Editing a nanobody against ketosteroid isomerase

This site on ketosteroid isomerase from Chromatiaceae asks a binder to match three kinds of surface at once: an acidic helix, largely polar strands, and a loop rich in glycine and proline. Polar groups buried there need new partners to replace the water they lose.

Target sequence: MPTPFHTPQEVEDAFYDALDERNTELMMRVWDDTPDIACLLPMQPMVHGGEVRNLFKALLGGETRINIQVSHVHWVQIGDVAIHYVQERADPSGVRPPASGERGGGVPPLYATNIYRRRGEAGWSMILHQNSPPAPPAGMPPPR

Starting nanobody: EVQLVESGGGLVQAGGSLRLSCVASGIPLRGRILAWYRQPPGNERDWVATIYRRSTGYADSVKGRFTVSRDNAKNTLYLQMNSLEPEDTATYYCWDNFNDIWGQGTLVTVSS

This is the structural model for those sequences.
Amino acid sequence: MPTPFHTPQEVEDAFYDALDERNTELMMRVWDDTPDIACLLPMQPMVHGGEVRNLFKALLGGETRINIQVSHVHWVQIGDVAIHYVQERADPSGVRPPASGERGGGVPPLYATNIYRRRGEAGWSMILHQNSPPAPPAGMPPPR
Amino acid sequence: EVQLVESGGGLVQAGGSLRLSCVASGIPLRGRILAWYRQPPGNERDWVATIYRRSTGYADSVKGRFTVSRDNAKNTLYLQMNSLEPEDTATYYCWDNFNDIWGQGTLVTVSS
Repeated sequence: MPTPFHTPQEVEDAFYDALDERNTELMMRVWDDTPDIACLLPMQPMVHGGEVRNLFKALLGGETRINIQVSHVHWVQIGDVAIHYVQERADPSGVRPPASGERGGGVPPLYATNIYRRRGEAGWSMILHQNSPPAPPAGMPPPR
Repeated sequence: EVQLVESGGGLVQAGGSLRLSCVASGIPLRGRILAWYRQPPGNERDWVATIYRRSTGYADSVKGRFTVSRDNAKNTLYLQMNSLEPEDTATYYCWDNFNDIWGQGTLVTVSS
């Protein structure tokens, strides 16, 4: 009998672990199976429902390493919905030693909004992962 | 405010063991690439070990003798150092890759 996720943090750990390990089966457990789920990755259109699952099957079927560091910003929980605001950094070095200066070099991290929902005894699952684009470079004037 | 504080350094005889700790405050360490570096006297800072989720990596000079681990509940990174040699004498620093933040260091002295 599959064990449900008991907390939003467990779902989130599974999401980022599945990315790091390219574990498609774990990723399919992370997501709810309803039409109202959605995902927005950087430089990609937003996808919904079954297209979320298709996106991650394609992404995790590749060979590129996907190491995403996560930094907590803020948790909100309203009943059976939990929202986590985080910052993300992709780090291609993984567990290899970075040379001094190989970290992002002043490039700001992306923000992500992760939303989780509990459905009774079925437990928690992800319903939204949405990246925000990076901030514009310092000193860039606002649009007219 | 984010801070990293190392502890557990000291004087130990060759062949001995020490466990270093690095406690973070101001932000959870969960989800980060975390590492130990060391700076021998009069030398540059050298990489020792890295941990990211369930993956670890080690410098050749410490493989089999040192183990990096972490406890997310205690917001703490560890370095277990066994079979210490005089060449392991250094100030040991923890590092949070995400923010590029270092601790103050803890001195390990291994006597022959």

All structures and binding changes here come from computational predictions of each variant's interface, and none is measured. Numbering is sequential along each chain. Each variant is made from and compared with the reference, the best design so far.

The first variant pairs p.Thr50Asn with p.Gly57Asp in CDR2. Binder Thr50 rests against target Val95, which Gly57 only grazes. Together, the edits sharply decrease predicted affinity. No reliable binding mode emerges, possibly because the more polar side chains suit valine poorly. The starting design remains the reference.

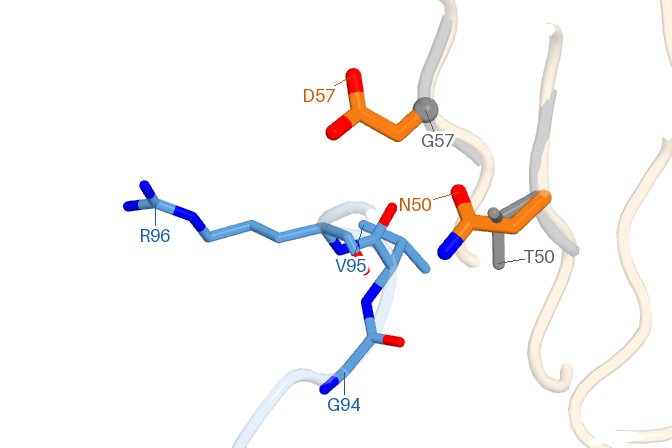
Edits p.Thr50Asn and p.Gly57Asp overlaid on the reference pose, with old side chains gray, new ones orange, and target Gly94, Val95 and Arg96 blue. Throughout, dashed lines are the polar contacts of just the one model drawn; the description keeps to bonds found in a majority of the models.

The edit p.Ser55Lys changes a CDR2 serine that skims target Asp20 and Val95. We'd expect this variant to bind more strongly than the reference. Lys55 forms a salt bridge with Asp20, which probably outweighs the repulsion from nearby target Arg65. The edit is carried forward.

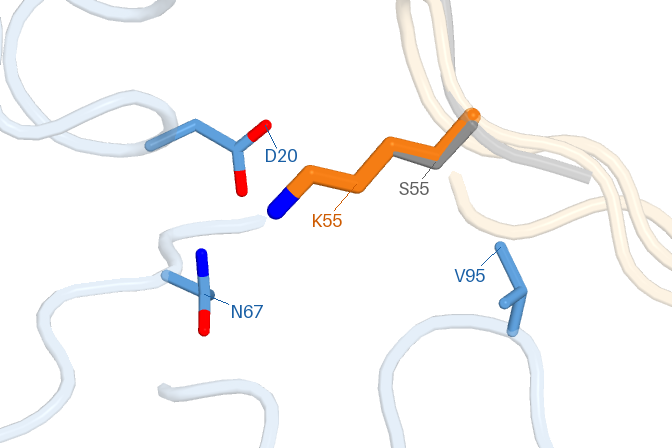
Edit p.Ser55Lys beside target Asp20, Asn67 and Val95.

Next come p.Arg53Ser and p.Phe98Leu. In CDR2, Arg53 lies against target Tyr16 and Asp20 and pairs with Asp17. In CDR3, Phe98 nestles among target Gln69, Ser71, Gln87, Glu88, Arg89 and Pro109. Modelled against the target, the variant shows a large loss in affinity. It cannot be placed with confidence, and either edit could be responsible.

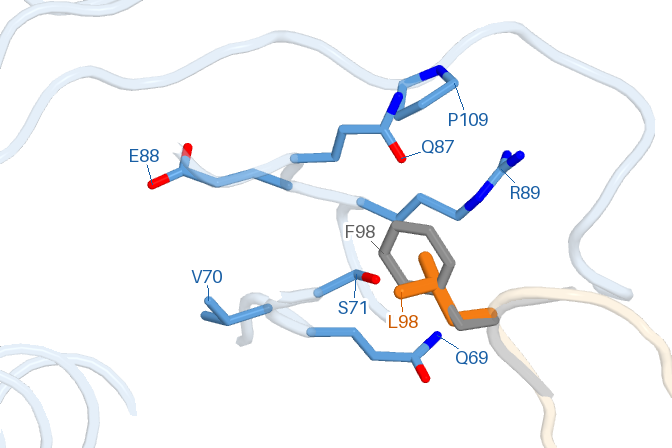
Edit p.Phe98Leu overlaid on the reference pose near target Gln69, Arg89 and Pro109.

The edits p.Ile27Asp and p.Tyr52Arg replace a CDR1 isoleucine touching target His72 and a CDR2 tyrosine hydrogen-bonded to the backbone of target Ile68. Predicted direction of binding: essentially level. Asp27 only brushes target Ser71, Arg52 pairs with target Asp20, and binder Asp100 loses its salt bridge to target Arg103. Gains and losses may cancel, and the reference stands.

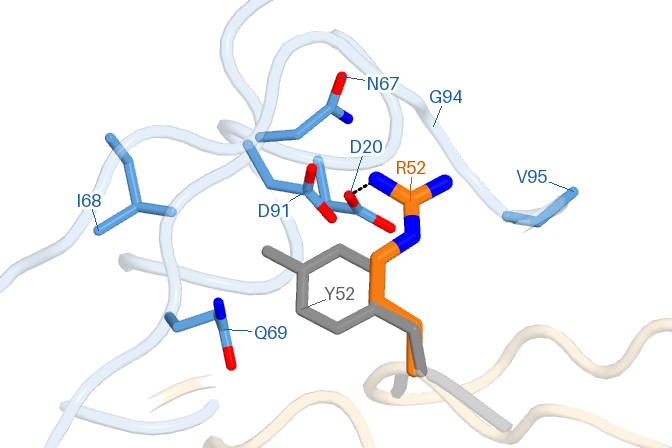
Edit p.Tyr52Arg beside target Asp20, Ile68 and Asp91.

In CDR3, p.Asn97Asp alters a residue that sits against target Gln69, hydrogen-bonds to it, and shares a backbone hydrogen bond with target Gly104. Following the edit, predicted binding is reduced. Asp97 keeps only the bond to Gln69, and binder Phe98 loses its backbone bond to that residue. A charge may be costly to bury here.

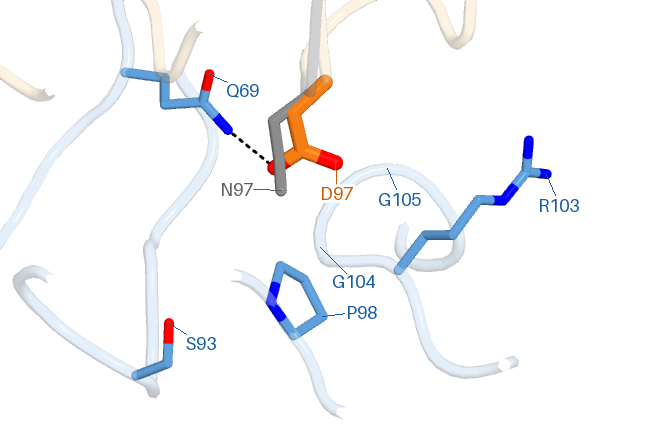
Edit p.Asn97Asp beside target Gln69, Arg103 and Gly104.

Another variant combines p.Arg32Pro and p.Arg53Gly. Arg32 in CDR1 hydrogen-bonds to target Ser71, while Arg53 engages the acidic helix. These edits greatly decrease the binder's computed affinity, leaving no dependable pose. Besides removing two arginines, they may disturb the loops, since proline restricts a backbone and glycine loosens it.

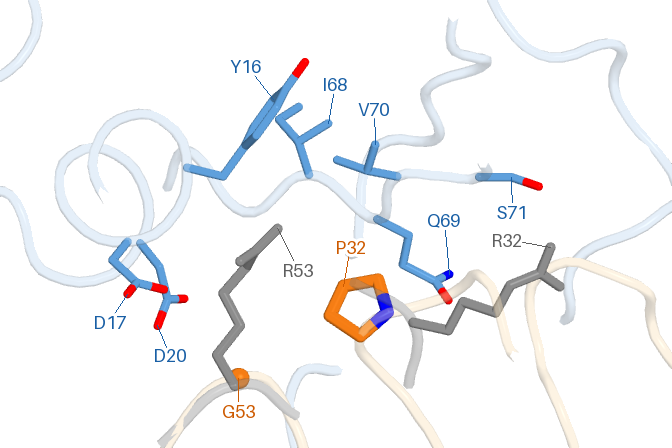
Edits p.Arg53Gly and p.Arg32Pro overlaid on the reference pose near target Tyr16, Asp17 and Ser71.

The edit p.Asn97Gly removes the binder side chain that bonds to target Gln69. We'd expect binding on par with the reference's. Glycine hardly reaches Gln69 and contacts with target Arg103 lapse, while CDR2 gains packing. The amide thus seems dispensable, suggesting that aspartate's drawback is its charge. The reference keeps Asn97.

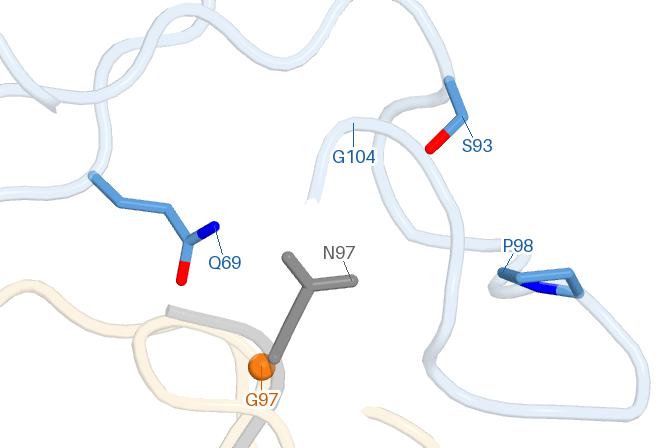
Edit p.Asn97Gly beside target Gln69, Ser93 and Gly104.

The neighbouring edits p.Asn97Phe and p.Phe98Leu change two CDR3 residues that both contact target Gln69. The prediction for this variant: a steep loss in affinity. No trustworthy complex results. Crowding at position 97 and loss of the ring at 98 are both plausible causes.

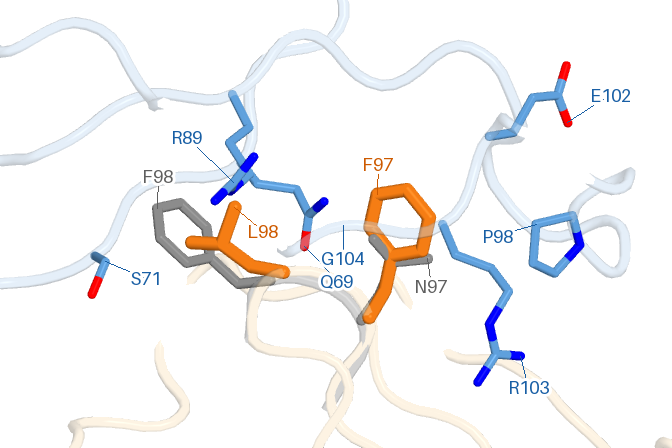
Edits p.Phe98Leu and p.Asn97Phe overlaid on the reference pose near target Gln69, Arg89 and Arg103.

With p.Arg32Ser and p.Thr50Val, the binder changes its partners for target Ser71 and Val95, respectively. Computed binding moves sharply downward. Val50 still rests on Val95, but Ser32 loses the hydrogen bond, and CDR3 lets go of target Arg103. This hints that Arg32 matters, although neither edit is tested alone.

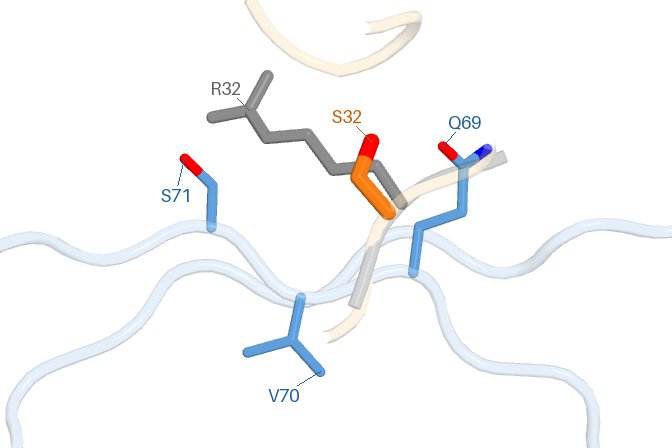
Edit p.Arg32Ser beside target Gln69, Val70 and Ser71.

On its own, p.Phe98Ser replaces the binder ring lying across the target's strands and Pro109. After this edit, predicted binding is greatly reduced. The nanobody has no convincing placement, probably because a small hydroxyl side chain cannot supply the ring's broad packing.

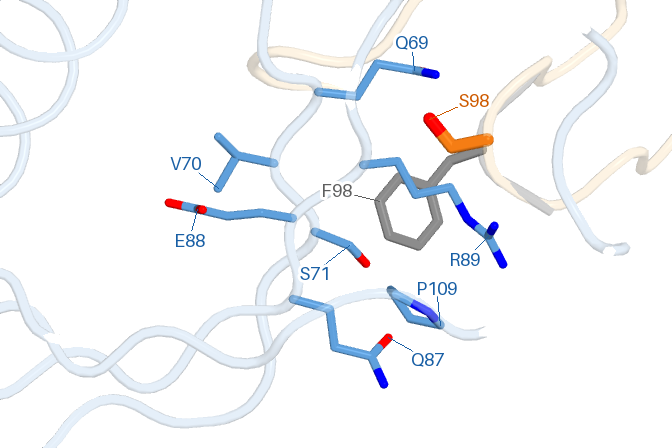
Edit p.Phe98Ser overlaid on the reference pose near target Gln69, Gln87, Arg89 and Pro109.

The edit p.Asp100Ser changes the CDR3 aspartate paired with target Arg103. It decreases modelled affinity. Serine scarcely reaches Arg103, binder Trp95 leaves target Pro98 and Arg103, and binder Phe98 loses its backbone bond to target Gln69, although framework Tyr37 gains loop contacts. Other variants lose the salt bridge at no evident cost, so the wider rearrangement may matter more.

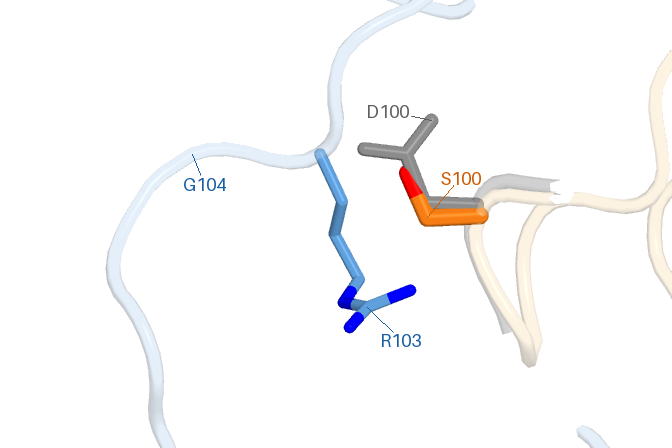
Edit p.Asp100Ser beside target Arg103 and Gly104.

Next are p.Arg30Phe and p.Thr56Leu. Arg30 in CDR1 touches target Gln9 and pairs with Asp13, while Thr56 in CDR2 grazes target Val95. We'd expect far weaker binding than the reference's. The pose is uncertain. Losing a charge partner for the helix is a plausible cause, though the leucine may contribute.

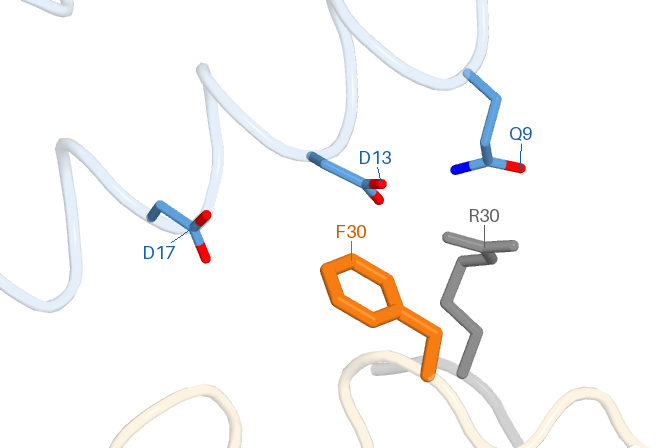
Edit p.Arg30Phe overlaid on the reference pose near target Gln9, Asp13 and Asp17.

The edits p.Pro28Ile and p.Tyr52Phe replace a CDR1 proline against target His72 and the tyrosine bonded to the backbone of target Ile68. Modelled against the target, this variant shows a gain in affinity. Ile28 keeps the His72 contact, and Phe52 packs against target Ile68, Gln69 and Asp91. The ring may settle better without its hydroxyl, but the credit cannot be divided. Both edits join Lys55 in the reference.

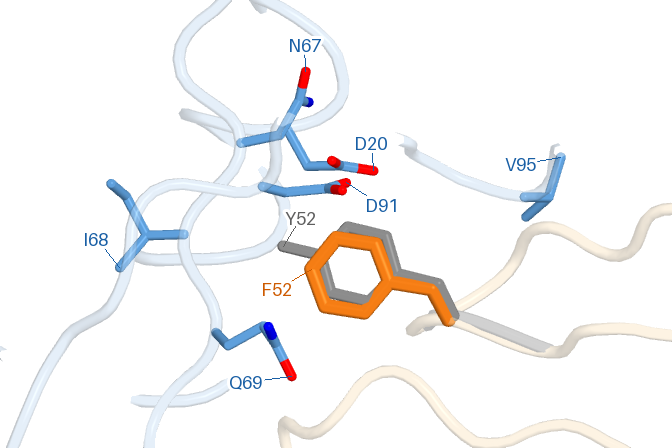
Edit p.Tyr52Phe beside target Ile68, Gln69 and Asp91.

The edit p.Arg53Thr replaces the binder arginine that contacts target Tyr16, Asp17 and Asp20 and now also bonds to the Ile68 backbone. Predicted direction of binding: steeply downward. No reliable pose remains. Threonine probably lacks the reach and charge to span helix and strand, consistent with the variants carrying serine or glycine here.

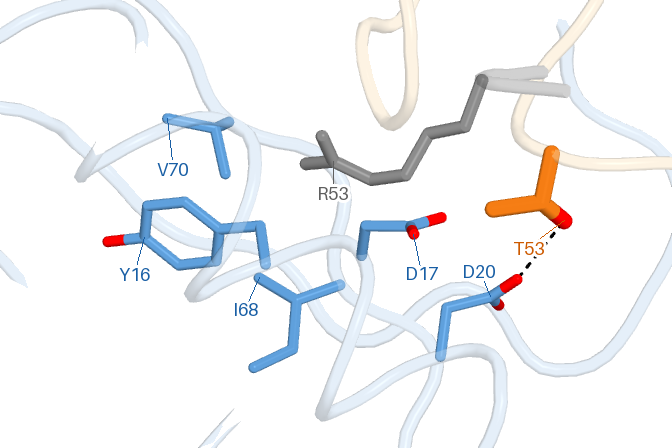
Edit p.Arg53Thr beside target Tyr16, Asp17, Asp20 and Ile68.

With p.Phe98His, a different ring takes the binder position beside target Gln69, Arg89 and Pro109. Following the edit, computed binding is much reduced. The complex cannot be modelled confidently. Histidine is smaller and more polar, so aromatic character alone appears insufficient.

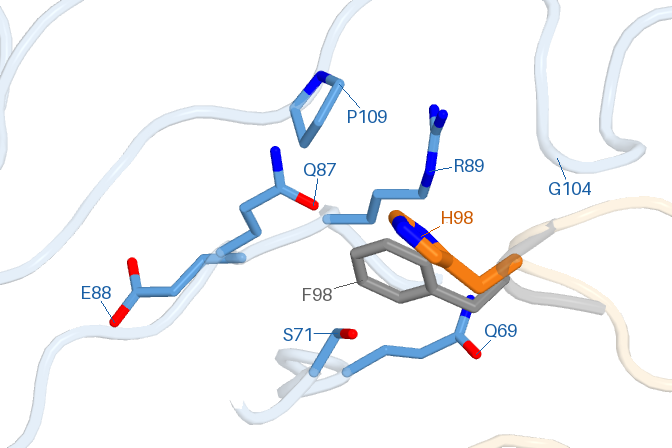
Edit p.Phe98His overlaid on the reference pose near target Gln69, Arg89 and Pro109.

The pair p.Arg30Tyr and p.Phe98Tyr changes the binder's partner for target Asp13 and its ring on the strands. It markedly decreases predicted affinity. Tyr30 hydrogen-bonds to target Asp17 but cannot form a salt bridge. Tyr98 bonds to target Gln87 but no longer packs against Gln87, Glu88 or Pro109. The new hydrogen bonds apparently do not repay the combined losses.

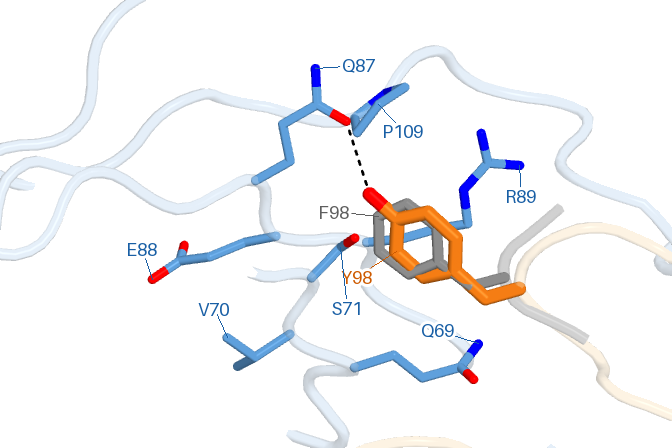
Edit p.Phe98Tyr beside target Gln87, Glu88, Arg89 and Pro109.

The edit p.Gly57Ala adds a methyl group where CDR2 just brushes target Val95. We'd expect binding comparable to the reference's. Ala57 now rests on Val95, and binder Tyr37 bonds to the backbone of target Pro98. The contacts do not explain the lack of gain, and the edit is not kept.

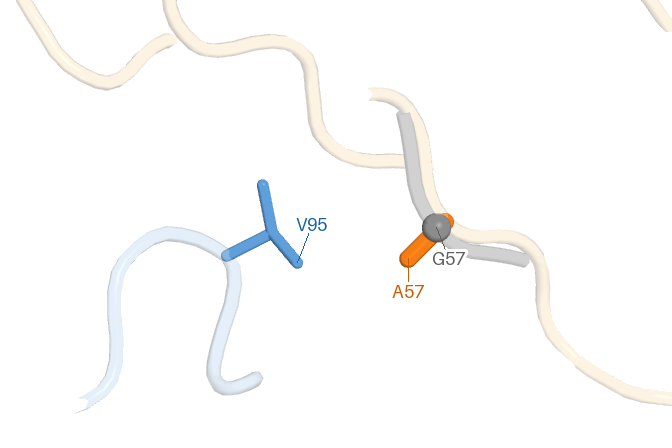
Edit p.Gly57Ala beside target Val95.

The best design overall carries p.Pro28Ile, p.Tyr52Phe and p.Ser55Lys. Its interface is modelled with confidence, and it is predicted to bind far better than the starting nanobody.

Final sequence: EVQLVESGGGLVQAGGSLRLSCVASGIILRGRILAWYRQPPGNERDWVATIFRRKTGYADSVKGRFTVSRDNAKNTLYLQMNSLEPEDTATYYCWDNFNDIWGQGTLVTVSS

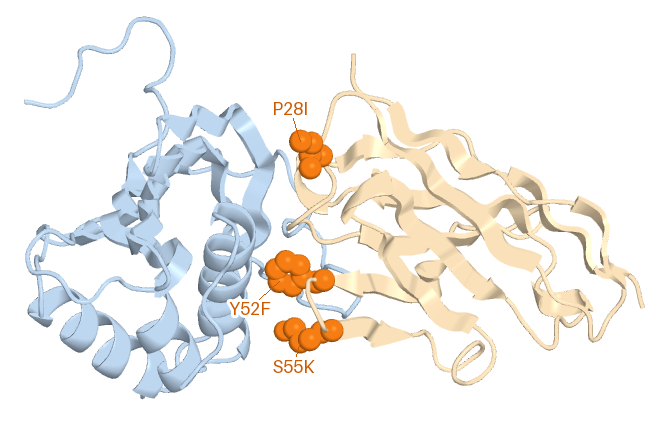
The whole final complex, with the target pale blue, the binder pale orange, and side chains that differ from the start as orange spheres.

The predictions favor a binder that meets the acidic helix with long, positive side chains: Arg30 for target Asp13, Arg53 for Asp17, Arg54 for Asp17 and Glu21, and Lys55 for Asp20. Single edits support this at positions 53 and 55. On the strands, they favor phenylalanine at binder position 98, where every variant carrying serine, histidine, leucine or tyrosine fares far worse. Binder Ile28 and Phe52 are favored as a pair.

In the model, binder Gly31, Arg32 and Ile33 add hydrogen bonds along a target strand, while Trp47, Thr50 and Trp95 cover the valine and prolines of the target loop. Glycine at binder position 97 and alanine at 57 are tolerated without benefit. The predictions argue against aspartate at 97, serine at 100, shortening Arg53 or replacing Phe98, and, less certainly because the edits come in pairs, against giving up Arg30 or Arg32.